Editing a minibinder against a FAS1 domain-containing protein

The target, a FAS1 domain-containing protein from Chitinophagaceae or one domain of it: MKKIRNYILFGCIILVAFQSCKKDHIIGGSLHSAKFKGTTYEYLHTNRLFDTLILLIDKTGLKDEVNASNTTFFAPTNYCIYNYVKKVVQTRLQLQTGNENLVFNFDQLDFPSLKDSLRAYIFQGNIIRDSLNKNGTLYTAKDGEQRLITLEEDPSNTYVNAGFTDRPKYIYITKIFGARDPVDPDSLAALPESQRDVKDIIQSSGIITNNGVVHVIGNSHIFTFAKQPK

The starting binder, 76 residues long: SEEEKRQRIIAYLLLEVAKKHPLYAEIFEGVEYEEEKPTKEDVEFVLEVFKEAANYNPILMKKAFKKAVEKKKKLQ

The predicted pose of the binder on its target:
Amino acid sequence: MKKIRNYILFGCIILVAFQSCKKDHIIGGSLHSAKFKGTTYEYLHTNRLFDTLILLIDKTGLKDEVNASNTTFFAPTNYCIYNYVKKVVQTRLQLQTGNENLVFNFDQLDFPSLKDSLRAYIFQGNIIRDSLNKNGTLYTAKDGEQRLITLEEDPSNTYVNAGFTDRPKYIYITKIFGARDPVDPDSLAALPESQRDVKDIIQSSGIITNNGVVHVIGNSHIFTFAKQPK
Amino acid sequence: SEEEKRQRIIAYLLLEVAKKHPLYAEIFEGVEYEEEKPTKEDVEFVLEVFKEAANYNPILMKKAFKKAVEKKKKLQ
């Protein structure tokens, strides 16, 4: 009884820590990987952070491809799509027209032209943590382009400073521009912006659906892996 | 040691958060929290669970961890 109570107590403590962050627009799964009884498309309906993504899937006609068996989907949140609309499309139009007050909204997107852009987030096969390492693997998305998927240690001292002996390891998805970015900071800093890779953390990984796997990309990601115009 | 003291404080703060949760507060009502608190085995268990959670949910766990550190600073 004491042993069972101790494990229940510590399990509950971890769940409470998760719940204390739920209002910060962060998607949390279980302590390990989440299992969801439903399709990937149905999973997306469980969290309002995917409302814009659902609209994008519907308007591009990709529901069946997202729900295809044995499929891994890297899901951008509303923030990722908002970043694209405001930081890329709106900014480009403002620069081109010289109108700093120009407003561009999601509903003005050319959705047929974004079909392949969304396919860049859909992969055949189950891409899971156990298959990944620091060097990474190139995977071909449904749009025919490759993405580098890596498993890398937390680069910060957050957990080391708290006395953890091991750093947690995170999944990253990278669109490579030119050659893969060098590890050396001076070499990286010497690259022009156009040749720097676009690398994004997975904020919630390994969600198992009836048809495949979902990885939720971090909110700072810009949909289409686009770079901000200057 | 200083590290053992810090780990005990973190575990204590996590227990206090659980006690205030609406779903779990009822279950833990009247549960006795010892001043010596978690054993060495309990601390190792909590740290392993945190590491696994941080592996799968890096941003959520980092925010939760920062909140726990902030509460520790207020206790000092």

The target site combines nonpolar side chains, including Tyr159, Phe164, Pro168, Tyr170 and Ile201, with the charges of Arg129, Asp154 and Asp166 and a polar strand from Gln203 to Ser205. Each step edits the incumbent, the best binder so far. All structures and binding effects are computed estimates that await experimental testing.

1. L60N and A64Y alter two residues in binder helix 3 that have no steady target contact. The pair is predicted to impair binding, and the starting design stays. The variant cannot be placed reliably; losing a leucine or adding a bulky ring may disturb the binder's own packing.

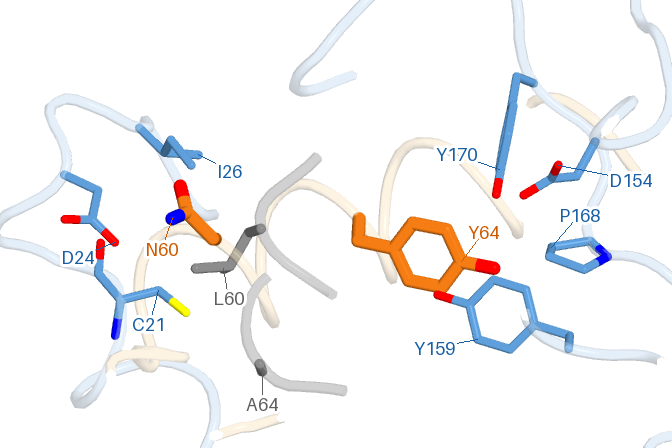
A64Y and L60N overlaid on the earlier pose, with old side chains gray, new ones orange, and target residues, including Tyr159 and Tyr170, blue. Dashes in these pictures mark polar contacts in a single prediction; the text follows the consensus of the predictions, so the two can differ.

2. E52Q changes a helix 2 glutamate that grazes target Leu31. K62E changes a helix 3 lysine that forms a salt bridge with target Asp154, hydrogen-bonds to Ser156 and rests against Thr158. Predicted binding is reduced, and both are dropped. No dependable pose emerges, but a glutamate facing Asp154 would plausibly turn attraction into repulsion.

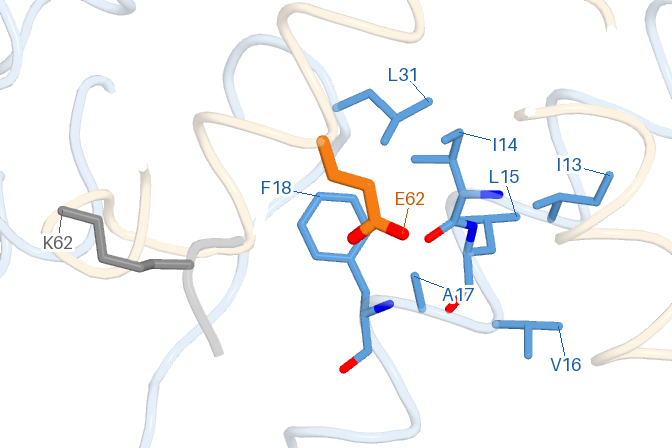
K62E overlaid on the earlier pose, with target Ile14, Phe18 and Leu31.

3. Y24L replaces a loop tyrosine without steady contacts, and I59P a helix 3 isoleucine lying against target Gln203. Predicted binding is sharply reduced, so the incumbent stands. The pose is uncertain. Proline lacks a backbone amide hydrogen and may distort this end of the helix.

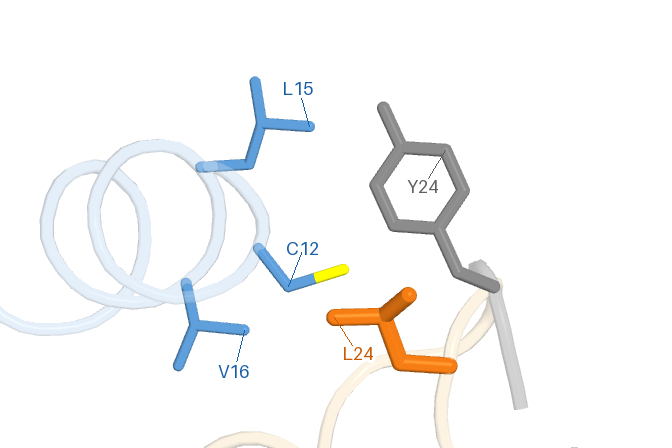
Y24L with target Cys12, Leu15 and Val16.

4. R6E alters a helix 1 arginine that brushes target Asn161 and Ala162. N55D alters a helix 2 asparagine that sits against target Arg129 and Pro168 and hydrogen-bonds to Arg129 and the Lys169 backbone. Predicted binding is essentially unchanged, and neither is kept. Asp55 preserves those contacts and adds a salt bridge to Arg129, but binder Lys51 loses its bridge to target Asp166, perhaps cancelling the gain.

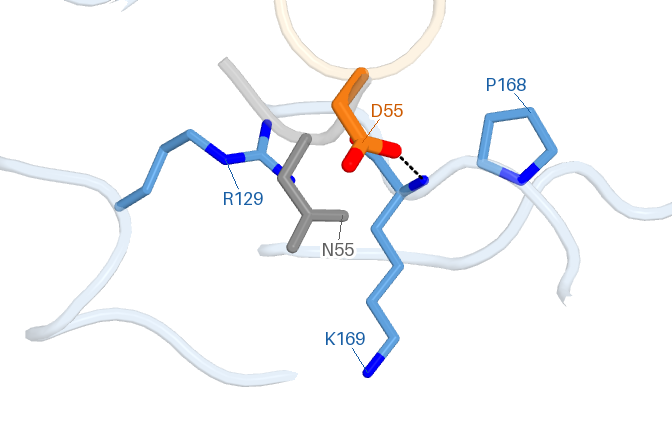
N55D with target Arg129, Pro168 and Lys169.

5. L47G and A54F fall in helix 2, where Leu47 meets target Phe164 and Ala54 meets target Tyr159 and Pro168. They are predicted to impair binding severely and are discarded. No reliable pose is found. Glycine may cost packing and helix stability, while phenylalanine may overfill the alanine's space.

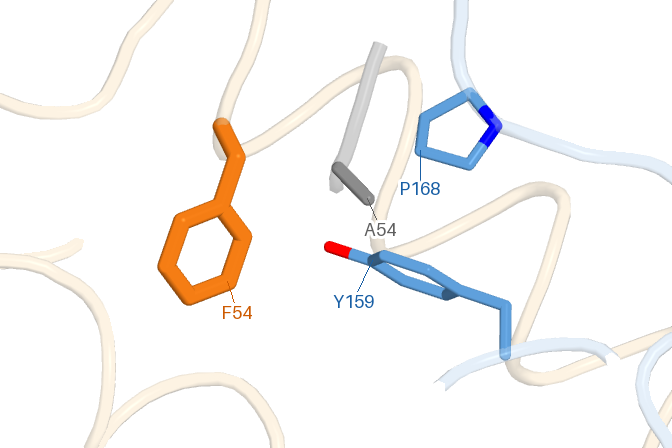
A54F with target Tyr159 and Pro168.

6. A53K changes a helix 2 alanine without a steady partner; F65V shrinks a helix 3 residue lying across target Thr158, Tyr159, Ala162 and Phe164. The incumbent remains, as predicted binding is greatly reduced. The new contacts are uncertain, but valine probably cannot cover the patch that the ring spans.

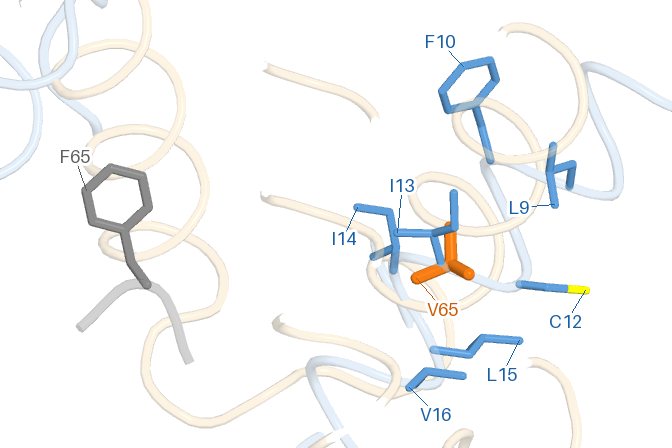
F65V overlaid on the earlier pose, with target Phe10, Ile13 and Ile14.

7. F45L and E52Y alter helix 2, where Phe45 leans on target Tyr7 and Phe10 and Glu52 skims target Leu31. Predicted binding is reduced, and the pair is set aside. Without a trustworthy pose, lost aromatic packing cannot be distinguished from crowding by the new tyrosine.

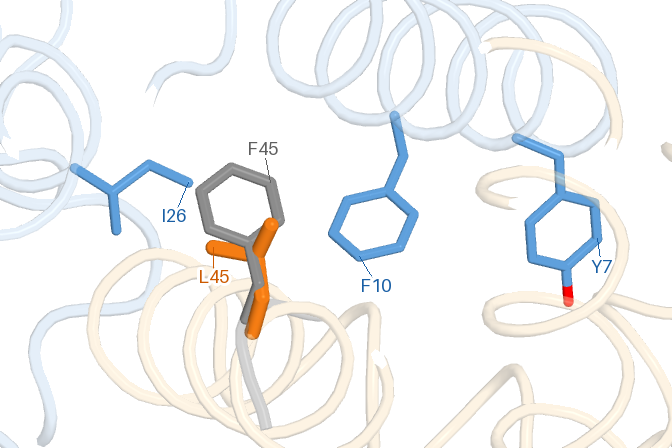
F45L with target Tyr7, Phe10 and Ile26.

8. V31K, in a loop, and E48K, in helix 2, replace residues with no lasting target contact. Together they are predicted to improve binding, giving a new incumbent. Neither lysine finds a steady partner, but the pose shifts and binder Tyr24 meets target Phe18. The effect seems indirect, possibly arising from the added positive charge.

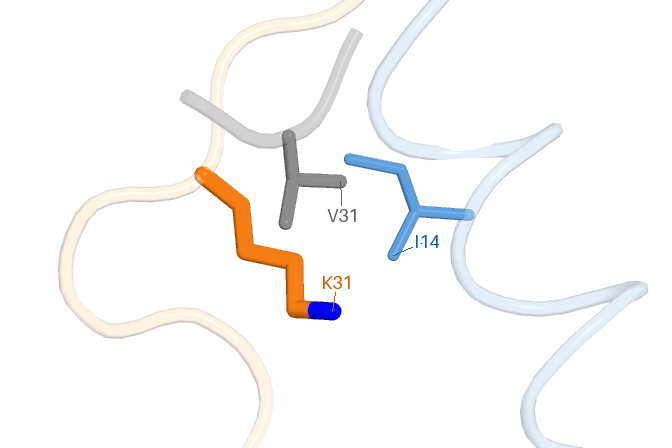
V31K with target Ile14, the old binder overlaid on the new pose.

9. N57H replaces a loop asparagine hydrogen-bonded to target Ser204, and P58L the proline opening helix 3, which nestles against target Tyr170, Ile201 and Gln203. Predicted binding is much reduced; neither is retained. The variant has no convincing placement, possibly because leucine fits poorly where the compact, rigid proline sits.

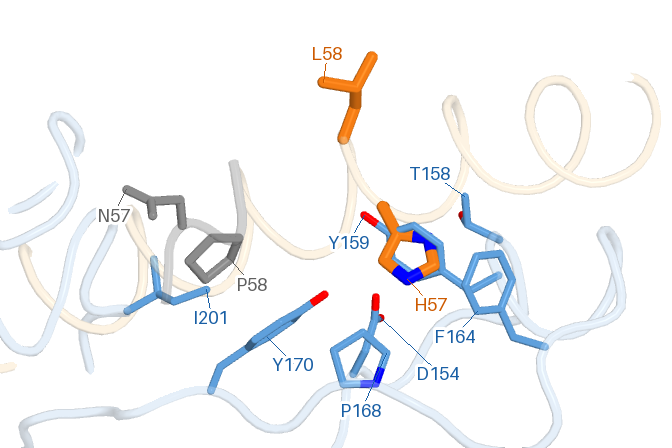
N57H and P58L overlaid on the earlier pose, with target Pro168, Tyr170 and Ile201.

10. F28L alters a loop residue touching target Ile14, and A54V enlarges the alanine against target Pro168. Predicted binding is improved, and both enter the incumbent. Leu28 has no steady contact, while Val54 reaches target Tyr159 as well as Pro168. In the shifted pose, binder Glu52, Tyr56 and Ile59 gain contacts with target Leu31, Ser205 and Ile201, respectively, while binder Leu47 leaves target Phe164 and Asn57 loses its hydrogen bond. The benefit may come from this overall reseating.

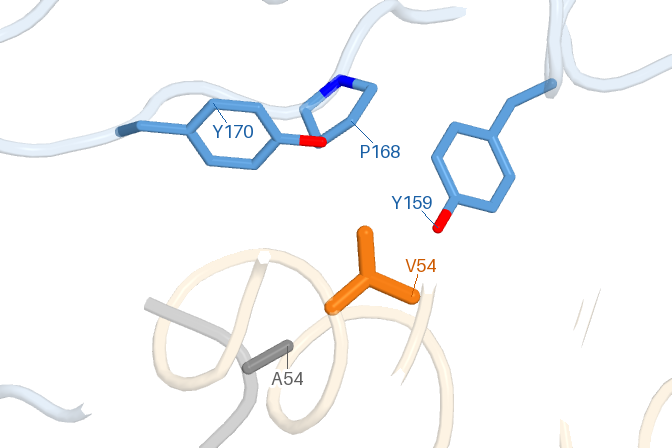
A54V with target Tyr159, Pro168 and Tyr170.

11. A18G changes a helix 1 alanine without steady contacts, and V54A reverts the valine touching target Tyr159 and Pro168. The pair is predicted to improve binding greatly, and the variant becomes the incumbent. Gly18 has no steady partner and Ala54 keeps only Pro168. However, binder Pro22 now meets target Tyr79, and binder Leu23 touches target Leu49 while its backbone hydrogen-bonds to Asn47. Binder Arg6, Ile10 and Phe50 lose contacts. Glycine may let the following loop settle onto the target, although its effect is not isolated.

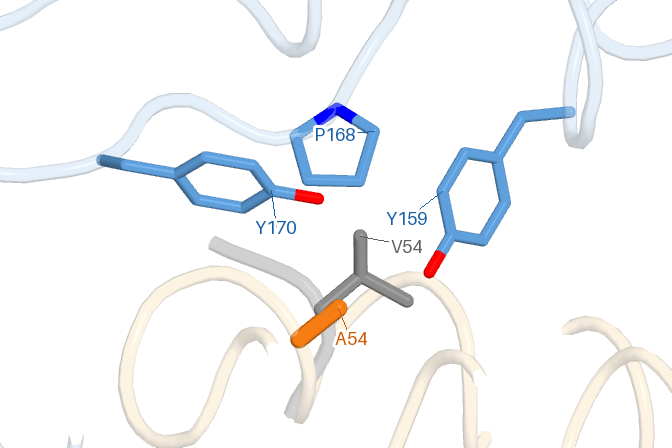
V54A with target Tyr159, Pro168 and Tyr170.

12. E26L and L28Y alter that loop, where Glu26 lies along target Arg48 in a salt bridge and Leu28 now touches target Phe10. Predicted binding is strongly reduced, and the incumbent holds. Neither new residue engages steadily, and the contacts just gained by binder Pro22 and Leu23 vanish. Losing the charge pair, or accommodating tyrosine, probably dislodges the loop.

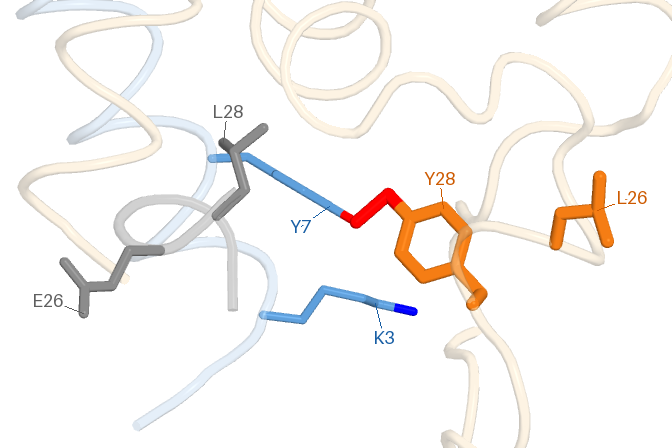
E26L and L28Y with target Lys3 and Tyr7, the old binder overlaid on the new pose.

13. I27K, in the loop, and F45Y, in helix 2, change residues that currently lack steady target contacts. They are predicted to impair binding markedly and are dropped. The pose shifts, with Lys27 only grazing target Ile8 and Tyr45 unengaged. These contacts do not explain the loss.

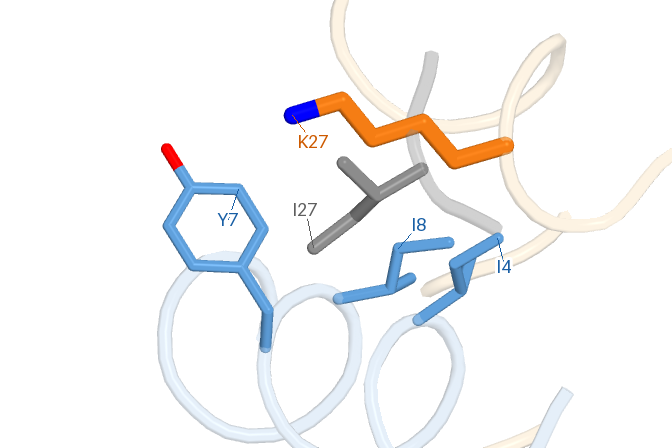
I27K with target Ile4, Tyr7 and Ile8, the old binder overlaid on the new pose.

14. K37E reverses the charge of a loop lysine with no steady partner, and N57H replaces an asparagine now only brushing target Gln203 and Ser204. Predicted binding is greatly reduced, leaving the incumbent in place. His57 touches and hydrogen-bonds to Ser204, but the binder adopts a different pose, which may outweigh that local gain.

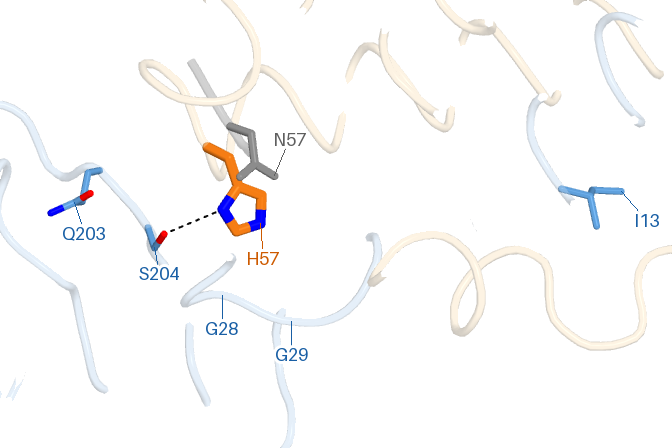
N57H with target Gly29, Gln203 and Ser204.

15. I27K is paired with E36P, both at loop positions without lasting target contact. The combination is predicted to impair binding severely and is discarded. Neither new residue engages, while binder Leu23 leaves target Gln203 and binder Asn55 loses a hydrogen bond to target Arg129. Together with step 13, this suggests that Ile27 supports the loop from within, though I27K is never tested alone.

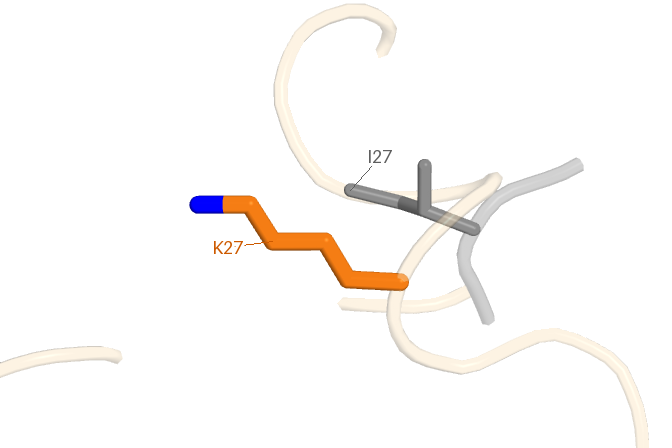
I27K, with the old binder overlaid on the new pose and no target residue near enough to draw.

16. N57H, at the asparagine skimming target Gln203 and Ser204, comes with Q76D at the binder's C-terminus, which has no steady contact. Predicted binding is about the same, so the incumbent stays. His57 rests against target Phe18 and Ser204; Asp76 remains free. Histidine thus appears tolerable, pointing tentatively to P58L and K37E as the damaging edits in steps 9 and 14.

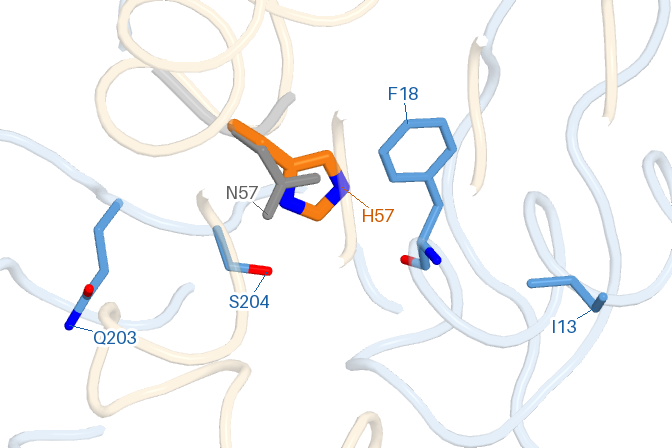
N57H with target Phe18, Gln203 and Ser204.

The best design overall comes from step 11 and carries A18G, F28L, V31K and E48K. Its interface is confidently modelled, and its predicted binding is greatly improved over the start.

Its sequence: SEEEKRQRIIAYLLLEVGKKHPLYAEILEGKEYEEEKPTKEDVEFVLKVFKEAANYNPILMKKAFKKAVEKKKKLQ

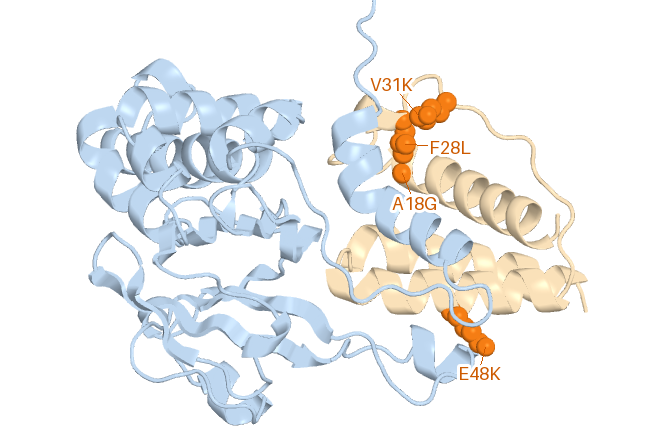
The final complex, with the target pale blue, the binder pale orange, and side chains that differ from the start as orange spheres.

The predictions favor a binder that covers the target's nonpolar patches with closely fitting side chains: aromatic Phe65 across target Tyr159 and Phe164, Leu47 and Lys48 against Phe164, a small residue at 54 against target Pro168, and compact Pro58 against target Tyr170 and Ile201. Polar contacts surround this core. Binder Lys51 and Lys62 pair with target Asp166 and Asp154, asparagine or aspartate at 55 engages target Arg129 and Lys169, and the backbone of binder Tyr56 bonds to that of target Ser205.

They also favor a second foothold, with binder Pro22 and Leu23 against target Tyr79 and Leu49, and acidic Glu26 beside target Arg48, perhaps supported by binder Gly18 and Ile27. Because the edits come in pairs, individual cautions are inferences. The predictions argue against a large ring at binder position 54, smaller side chains at 47 or 65, leucine at 58, proline at 59, reversed charges at 37 or 62, loss of the acid at 26, and lysine at 27.